# Fitting a nanobody to a gamma-glutamylcyclotransferase family protein

A histidine, whose ring offers both a flat surface and hydrogen bonds, sits on a strand of our target, a gamma-glutamylcyclotransferase family protein from Rhodothermales.

The target sequence is: MTNAPSHLMTYGSLMQATGMQQKLGVAPQLAFEAPCHVHGRLYDLGDFPGAVPVQEGAGDDEDATVQGELYRLRSTNVLTRIDQYEGYDPNRESASLFVRRPVIAKPMDIRAWIYWYNGSVDGVPVVESGQWPAGHQGAA

The binder, a nanobody, starts as: EVQLVESGGGQVETGGSLRLSCQASGSLSSIKEIAWFRQRPGKEREFVATIWIANGIITYGSSVKGRFTISRDNAKSTVYLQMNSLKPEDTAVYYCYAHPRRGDSWGQGTQVTVSS

Predicted structure:
Amino acid sequence: MTNAPSHLMTYGSLMQATGMQQKLGVAPQLAFEAPCHVHGRLYDLGDFPGAVPVQEGAGDDEDATVQGELYRLRSTNVLTRIDQYEGYDPNRESASLFVRRPVIAKPMDIRAWIYWYNGSVDGVPVVESGQWPAGHQGAA
Amino acid sequence: EVQLVESGGGQVETGGSLRLSCQASGSLSSIKEIAWFRQRPGKEREFVATIWIANGIITYGSSVKGRFTISRDNAKSTVYLQMNSLKPEDTAVYYCYAHPRRGDSWGQGTQVTVSS
């Protein structure tokens, strides 16, 4: 089998509490395994969060974490639907709203897909806790 | 770095109860979350329960929800896992995990054996 991740880490509108997995019809393909965290910095984009990878040796960024949920993918075909939702086009990555990349999800050290925000974060508030707040019911 | 010591494991009959303890070095206030994981014979380590220290949010694994309760005692720097209605499939080594500001810390594990 290839080295492609068999897991997905979510940290925003695709977390369990939002109901978005059901709305997108992807819930049957996502088996929740555990809470997890990854090295990254979380930003408040208003209606949804965006995480960005942190640069090694960039001062205070070494401790930055993004909190989320780890899912096993029952089928990799589900990524097509999630890519569409996240605005990821693998043929036009620079134009994508989010980009999908491998990451190591802690504490279980499992390789997982994550969607990194691909826009500018200049002037965007940081979510210092790394945890997207419990949203309104129905918030996307 | 935080040190974790689990205790409270042992043997119990189906339907019985046990309470596991995880004592952390230092104050719980320096820790983001404390969780329990378990490893059943021949299986991968699986999530059991977690508590986020600052806001008190608790999450349970689906196989234990309704039967297990996680709680804490800040004065003793201890997190507990109350395990009720135990089944043979709960037999596992139970590990305490802490996510402090830096790194991750795991306990040594405590054996729980649920007999028929």
């Amino acid at each position: 089998m290839t080295n492609a991740p068999s897991h997905l880490m979510t940290y925003g509108s695709l977390m369990q509490a939002t109901g978005m997995q059901q709305k997108l019809g992807v819930a049957p393909q996502l088996a929740f395994e555990a809470p997890c965290h990854v090295h990254g910095r979380l930003y408040d984009l208003g209606d949804f969060p965006g995480a960005v990878p942190v640069q090694e040796g960039a001062g205070d960024d070494e401790d930055a974490t993004v909190q989320g949920e780890l899912y096993r993918l029952r089928s990799t075909n589900v990524l097509t639907r999630i890519d569409q939702y996240e605005g990821y086009d693998p043929n036009r990555e620079s134009a994508s709203l989010f980009v999908r990349r491998p990451v190591i999800a802690k504490p279980m050290d499992i390789r997982a897909w994550i969607y990194w925000y691909n826009g500018s974060v200049d002037g965007v508030p940081v979510v210092e806790s790394g945890q997207w707040p419990a949203g309104h019911q129905g918030a996307a | 770095e935080v040190q974790l010591v689990e205790s409270g494991g042992g043997q119990v009959e189906t339907g019985g109860s046990l309470r596991l303890s995880c004592q952390a070095s230092g104050s719980l206030s320096s820790i983001k979350e404390i969780a329990w994981f378990r490893q059943r014979p021949g299986k991968e380590r699986e999530f059991v329960a977690t508590i986020w220290i600052a806001n008190g949010i608790i999450t349970y694994g689906s196989s234990v929800k309704g039967r297990f309760t996680i709680s804490r005692d800040n004065a003793k720097s201890t997190v507990y896992l109350q395990m009720n209605s135990l089944k043979p499939e709960d037999t596992a080594v139970y590990y305490c995990y802490a996510h402090p500001r830096r790194g991750d810390s795991w306990g040594q594990g405590t054996q729980v054996t649920v007999s028929s």

Residues are numbered sequentially along each chain, not by an antibody scheme. Every structure and every effect on binding here is computed rather than measured, and reflects how a structure prediction model judges the interface. Each step mutates the parent sequence, meaning the best binder so far.

## Step 1: aspartate 104 to glycine

What does removing an acidic side chain from CDR3, the third binding loop, do? Predicted affinity decreases, and Asp104 stays. The model cannot place either version reliably on the target, so contacts offer no explanation.

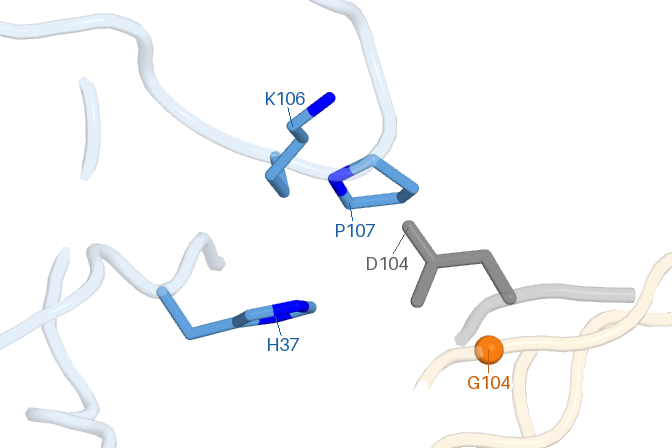
Aspartate 104 to glycine, with the old side chain gray, the new residue orange, and target His37, Lys106 and Pro107 blue. Each close-up shows one of several predicted models, with close polar atoms joined by dashes; the text follows the consensus of the predictions, so the two can differ.

## Step 2: histidine 99 to glutamine

How does a flexible amide compare with a ring in CDR3? Predicted binding is stronger, and Gln99 joins the parent sequence. The binder now takes a defined position, with Gln99 lying against target His37 and hydrogen bonding to target Gln67. An amide can both donate and accept hydrogen bonds, and its reach may suit this polar patch.

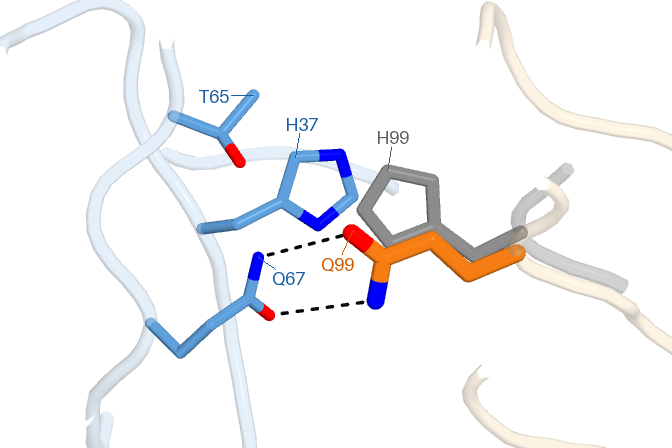
Histidine 99 to glutamine, with target His37, Thr65 and Gln67.

## Step 3: tryptophan 52 to tyrosine

What about a smaller aromatic residue in CDR2? The mutation is expected to enhance affinity and is kept. Trp52 rests against target Gln67 and Gln131, whereas Tyr52 rests only against Gln131. A smaller, more polar side chain may sit more comfortably here, although the contacts show no obvious gain.

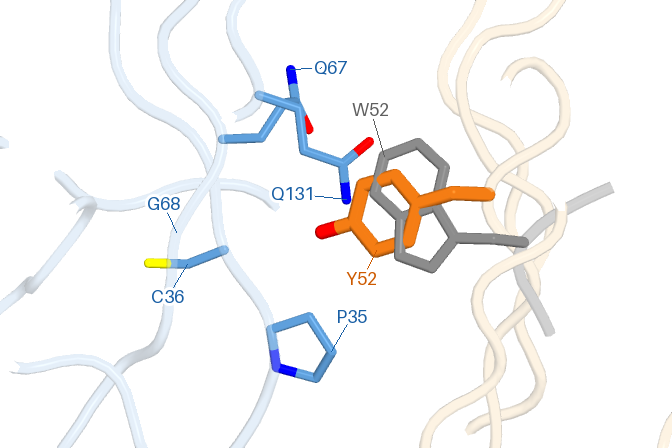
Tryptophan 52 to tyrosine, with target Pro35, Gln67 and Gln131.

## Step 4: isoleucine 57 to aspartate

Does it matter if a hydrophobic CDR2 residue becomes charged? Predicted affinity increases, so Asp57 is carried forward. Ile57 only grazes target Gln131, and Asp57 has no consistent partner at this stage. Aspartate may simply be better suited to a position open to water.

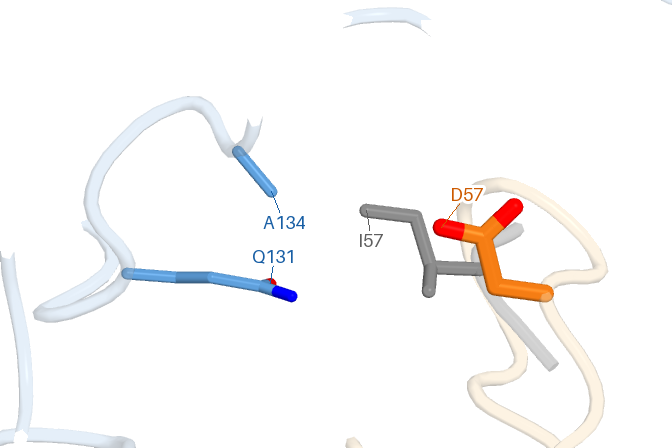
Isoleucine 57 to aspartate, with target Gln131 and Ala134.

## Step 5: isoleucine 31 to leucine and arginine 101 to lysine

What follows from two conservative mutations, in CDR1 and CDR3? The design is more likely to bind, by the model, and both are kept. Position 31 engages the target in neither form, while position 101 brushes target Asp63 in both. The contacts do not explain the gain, and neither mutation can be credited alone.

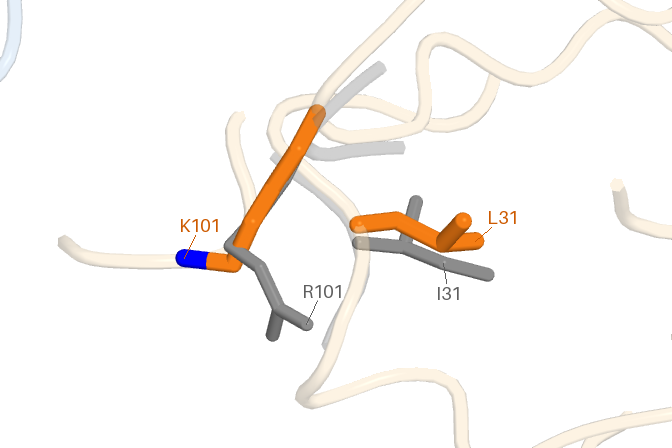
Arginine 101 to lysine and isoleucine 31 to leucine, with no target residue near enough to draw.

## Step 6: tyrosine 52 to tryptophan and glutamine 99 to histidine

What if these two positions return to their starting residues? Predicted binding is weaker, so Tyr52 and Gln99 remain. Trp52 presses against target Pro35, Gln67 and Gln131, where tyrosine makes only light contacts. His99 still meets target His37 but lacks the hydrogen bonds that Gln99 now makes to His37 and Gln67. Those bonds may matter more than the added packing, though the two effects are not separated.

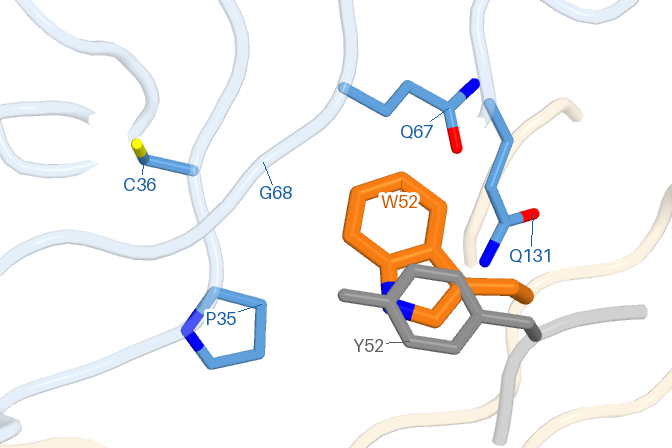
Tyrosine 52 to tryptophan, with target Pro35, Gln67 and Gln131.

## Step 7: threonine 59 to serine

How much does one methyl group in CDR2 count? Predicted affinity is about the same, and the parent sequence keeps threonine. Thr59 leans on target Phe32 and Ser59 does not, which suggests that this contact contributes little.

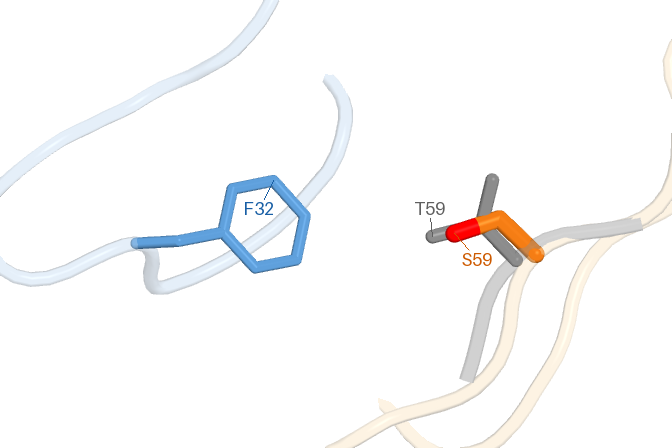
Threonine 59 to serine, with target Phe32.

## Step 8: glutamate 33 to serine

What happens when a long acidic side chain in CDR1 becomes short and neutral? Predicted affinity is higher, and Ser33 is adopted. The binder's Glu33 skims target Pro35 and Gln67, while serine makes no lasting contact. The mutation may spare the cost of drawing a charge out of water without an opposite charge to meet it.

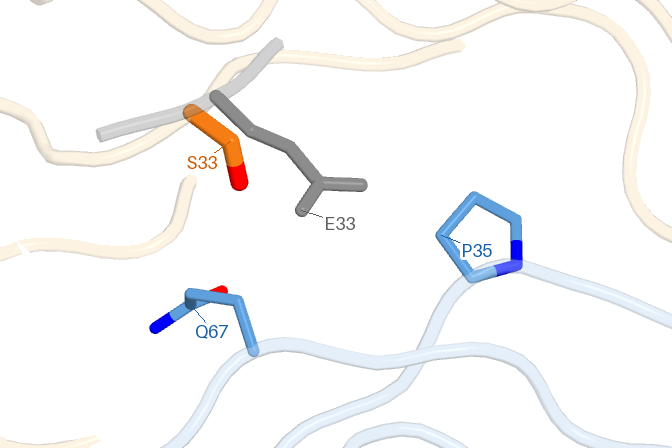
Glutamate 33 to serine, with target Pro35 and Gln67.

## Step 9: tyrosine 97 to valine

How does a small branched side chain fare in place of a CDR3 aromatic? Predicted binding is essentially unchanged, and the mutation is not taken up. Both residues sit against target Pro107, so valine seems to supply enough nonpolar surface. The binder's Phe37 also gains contact with target Ala34, with no clear net benefit.

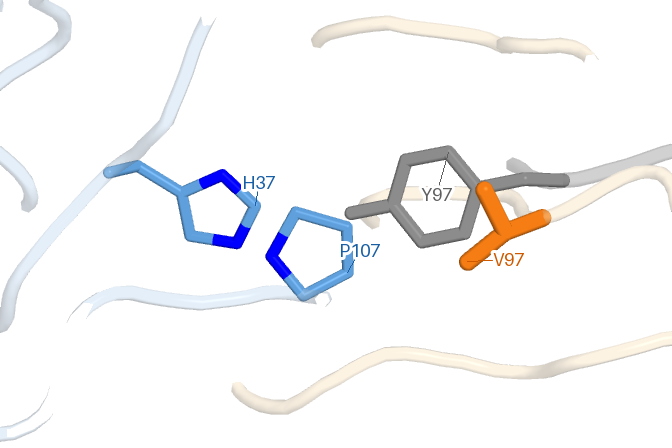
Tyrosine 97 to valine, with target His37 and Pro107.

## Step 10: isoleucine 34 to valine, threonine 59 to serine, tyrosine 97 to valine and proline 100 to glycine

What comes of shrinking residues in all three loops at once? Predicted affinity increases, and all four mutations enter the parent sequence. Binder positions 34 and 100 have no regular target contact before or after. Ser59 lightly meets target Pro35 as well as Phe32, and Val97 keeps the contact with target Pro107.

Elsewhere, binder Phe37 settles against target Ala34, and binder Gln99 loses its hydrogen bond to target His37. The mutations at 59 and 97 are neutral when tried singly, so the gain may come from the other two or from the combination, perhaps through a change in loop shape.

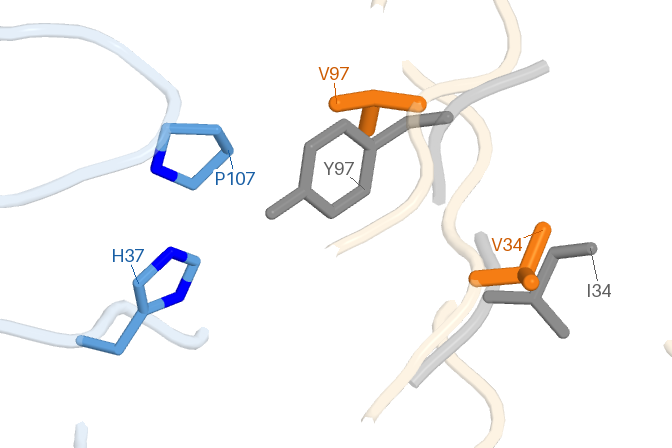
Tyrosine 97 to valine and isoleucine 34 to valine, with target His37 and Pro107.

## Step 11: tyrosine 52 to phenylalanine, asparagine 55 to serine, valine 97 to tyrosine and glutamine 99 to arginine

How does the binder respond to two mutations each in CDR2 and CDR3? Predicted affinity is far lower, and none is kept. Phe52 contacts target Pro35 and Gln67 but leaves Gln131, and Ser55 lacks the hydrogen bond that Asn55 makes to Gln131. Tyr97 stays on target Pro107, while Arg99 hydrogen bonds to target His37, Thr65 and Gln67.

Meanwhile, binder Lys32 and Asp57 lose their hydrogen bonds to target Thr65 and Gln131, respectively, and binder Phe37 parts from target Ala34. Arginine's extra bonds apparently cannot offset these wider losses, but no single mutation can be blamed.

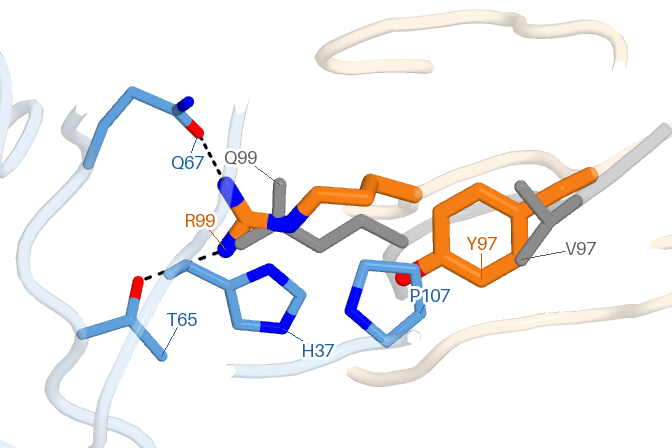
Glutamine 99 to arginine and valine 97 to tyrosine, with target His37, Thr65, Gln67 and Pro107.

## Step 12: threonine 50 to glutamine

What does a longer polar side chain do in CDR2? Predicted affinity hardly moves, so Thr50 stays. Gln50 makes fuller contact with target Pro35, but the salt bridge between binder Arg102 and target Glu62 disappears. The two effects may cancel.

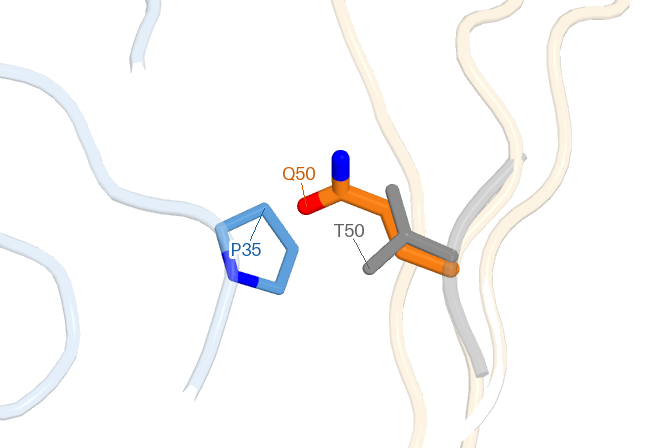
Threonine 50 to glutamine, with target Pro35.

## Step 13: serine 59 to aspartate and lysine 101 to arginine

What if CDR2 gains an acid while CDR3 regains an arginine? The design is less likely to bind, by the model, and the parent sequence stands. The binder docks differently, replacing light contacts at both positions with new partners. Asp59 forms a salt bridge with target Arg92. Arg101 forms one with target Glu86, hydrogen bonds to target Ser13, and lies among target Phe48, Tyr85, Leu97 and Phe98. Attractive local contacts evidently need not make a better interface overall.

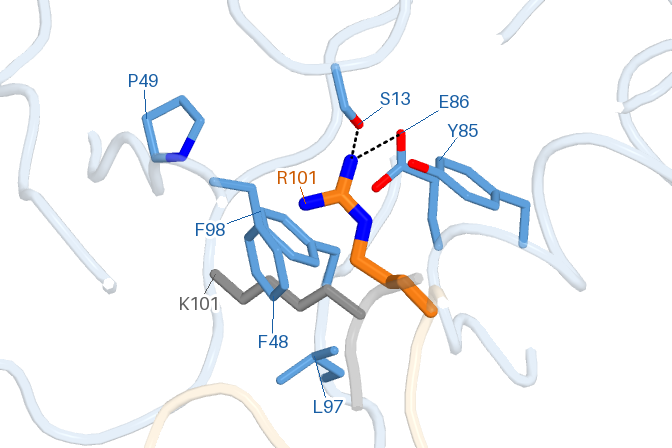
Lysine 101 to arginine, with the old binder laid onto the new pose beside target Ser13, Phe48, Tyr85, Glu86, Leu97 and Phe98.

## Step 14: glutamine 99 to threonine

How does a shorter polar residue serve at this CDR3 position? Predicted binding is much weaker, and Gln99 is retained. Thr99 still touches target His37 but makes no hydrogen bond to target Gln67. Binder Tyr52 also loses contact with Gln67, and binder Asn55 and Asp57 lose their bonds to target Gln131. Glutamine's reach thus seems to help hold CDR2 in position too.

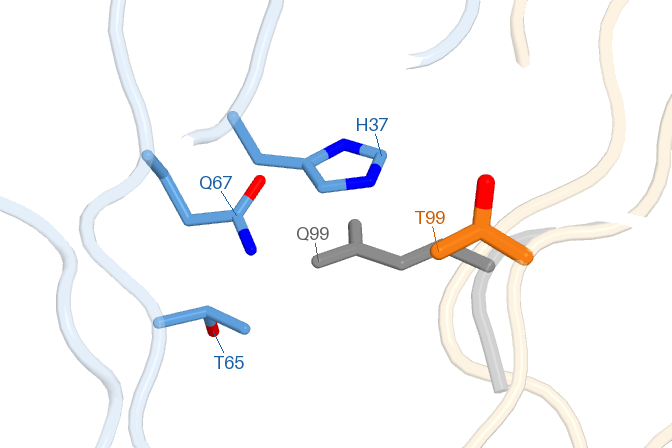
Glutamine 99 to threonine, with target His37, Thr65 and Gln67.

## Step 15: asparagine 55 to serine

What does this CDR2 mutation do on its own? Predicted affinity stays roughly level, and Asn55 remains. Either side chain hydrogen bonds to target Gln131, so a hydroxyl appears able to replace the amide. This mutation alone is therefore unlikely to explain step 11.

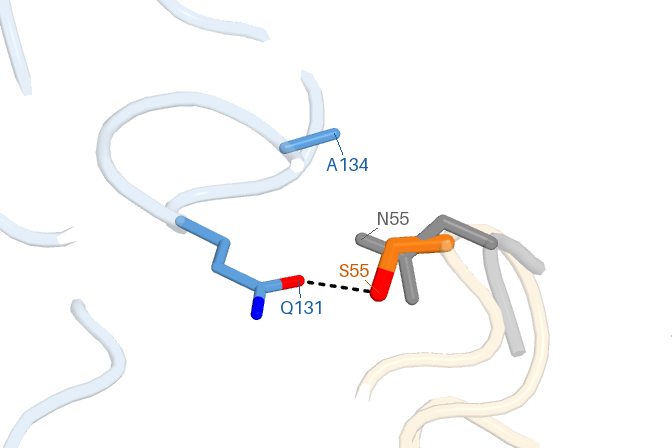
Asparagine 55 to serine, with target Gln131 and Ala134.

## The resulting design

The best design is the one from step 10: EVQLVESGGGQVETGGSLRLSCQASGSLSSLKSVAWFRQRPGKEREFVATIYIANGDISYGSSVKGRFTISRDNAKSTVYLQMNSLKPEDTAVYYCVAQGKRGDSWGQGTQVTVSS

It carries Leu31, Ser33, Val34, Tyr52, Asp57, Ser59, Val97, Gln99, Gly100 and Lys101. Its predicted affinity is far higher than that of the starting nanobody, and the model is confident about its interface.

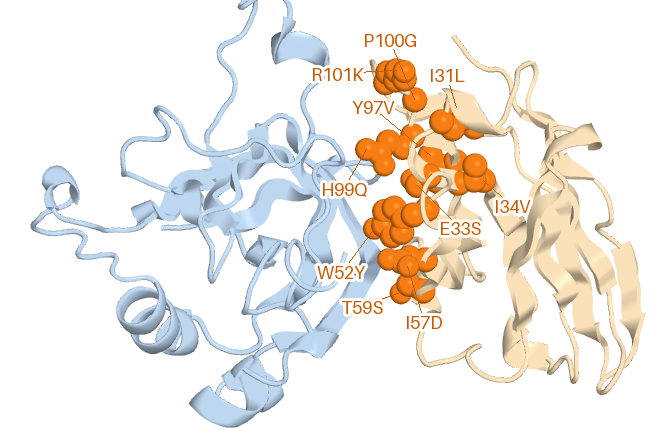
The whole final complex, with the target pale blue, the binder pale orange and side chains that differ from the start as orange spheres.

## What this target wants from a binder

The predictions most clearly favor glutamine at binder position 99, lying against target His37 and bonding to target Gln67. Around target Gln131, they favor tyrosine over tryptophan at 52, a small hydrogen-bonding residue at 55 and aspartate at 57.

The modelled nonpolar contacts come largely from the framework, which these steps leave untested. Binder Phe37, Phe47 and Trp106 together cover target Phe32, Ala34, Pro35, Pro107 and Met108, and binder Arg45 also rests on Met108. In CDR3, either valine or tyrosine at 97 serves against Pro107. Binder Glu44 and Arg102 form salt bridges with target Arg72 and Glu62, while binder Lys32 and Asp104 hydrogen bond to target Thr65 and His37.

The predictions argue against threonine at binder position 99, glutamate at 33 and, in the starting sequence at least, glycine at 104. They also disfavor combinations that enrich one residue's contacts while giving up the bonds to target Gln131 or shifting the binder into a different pose.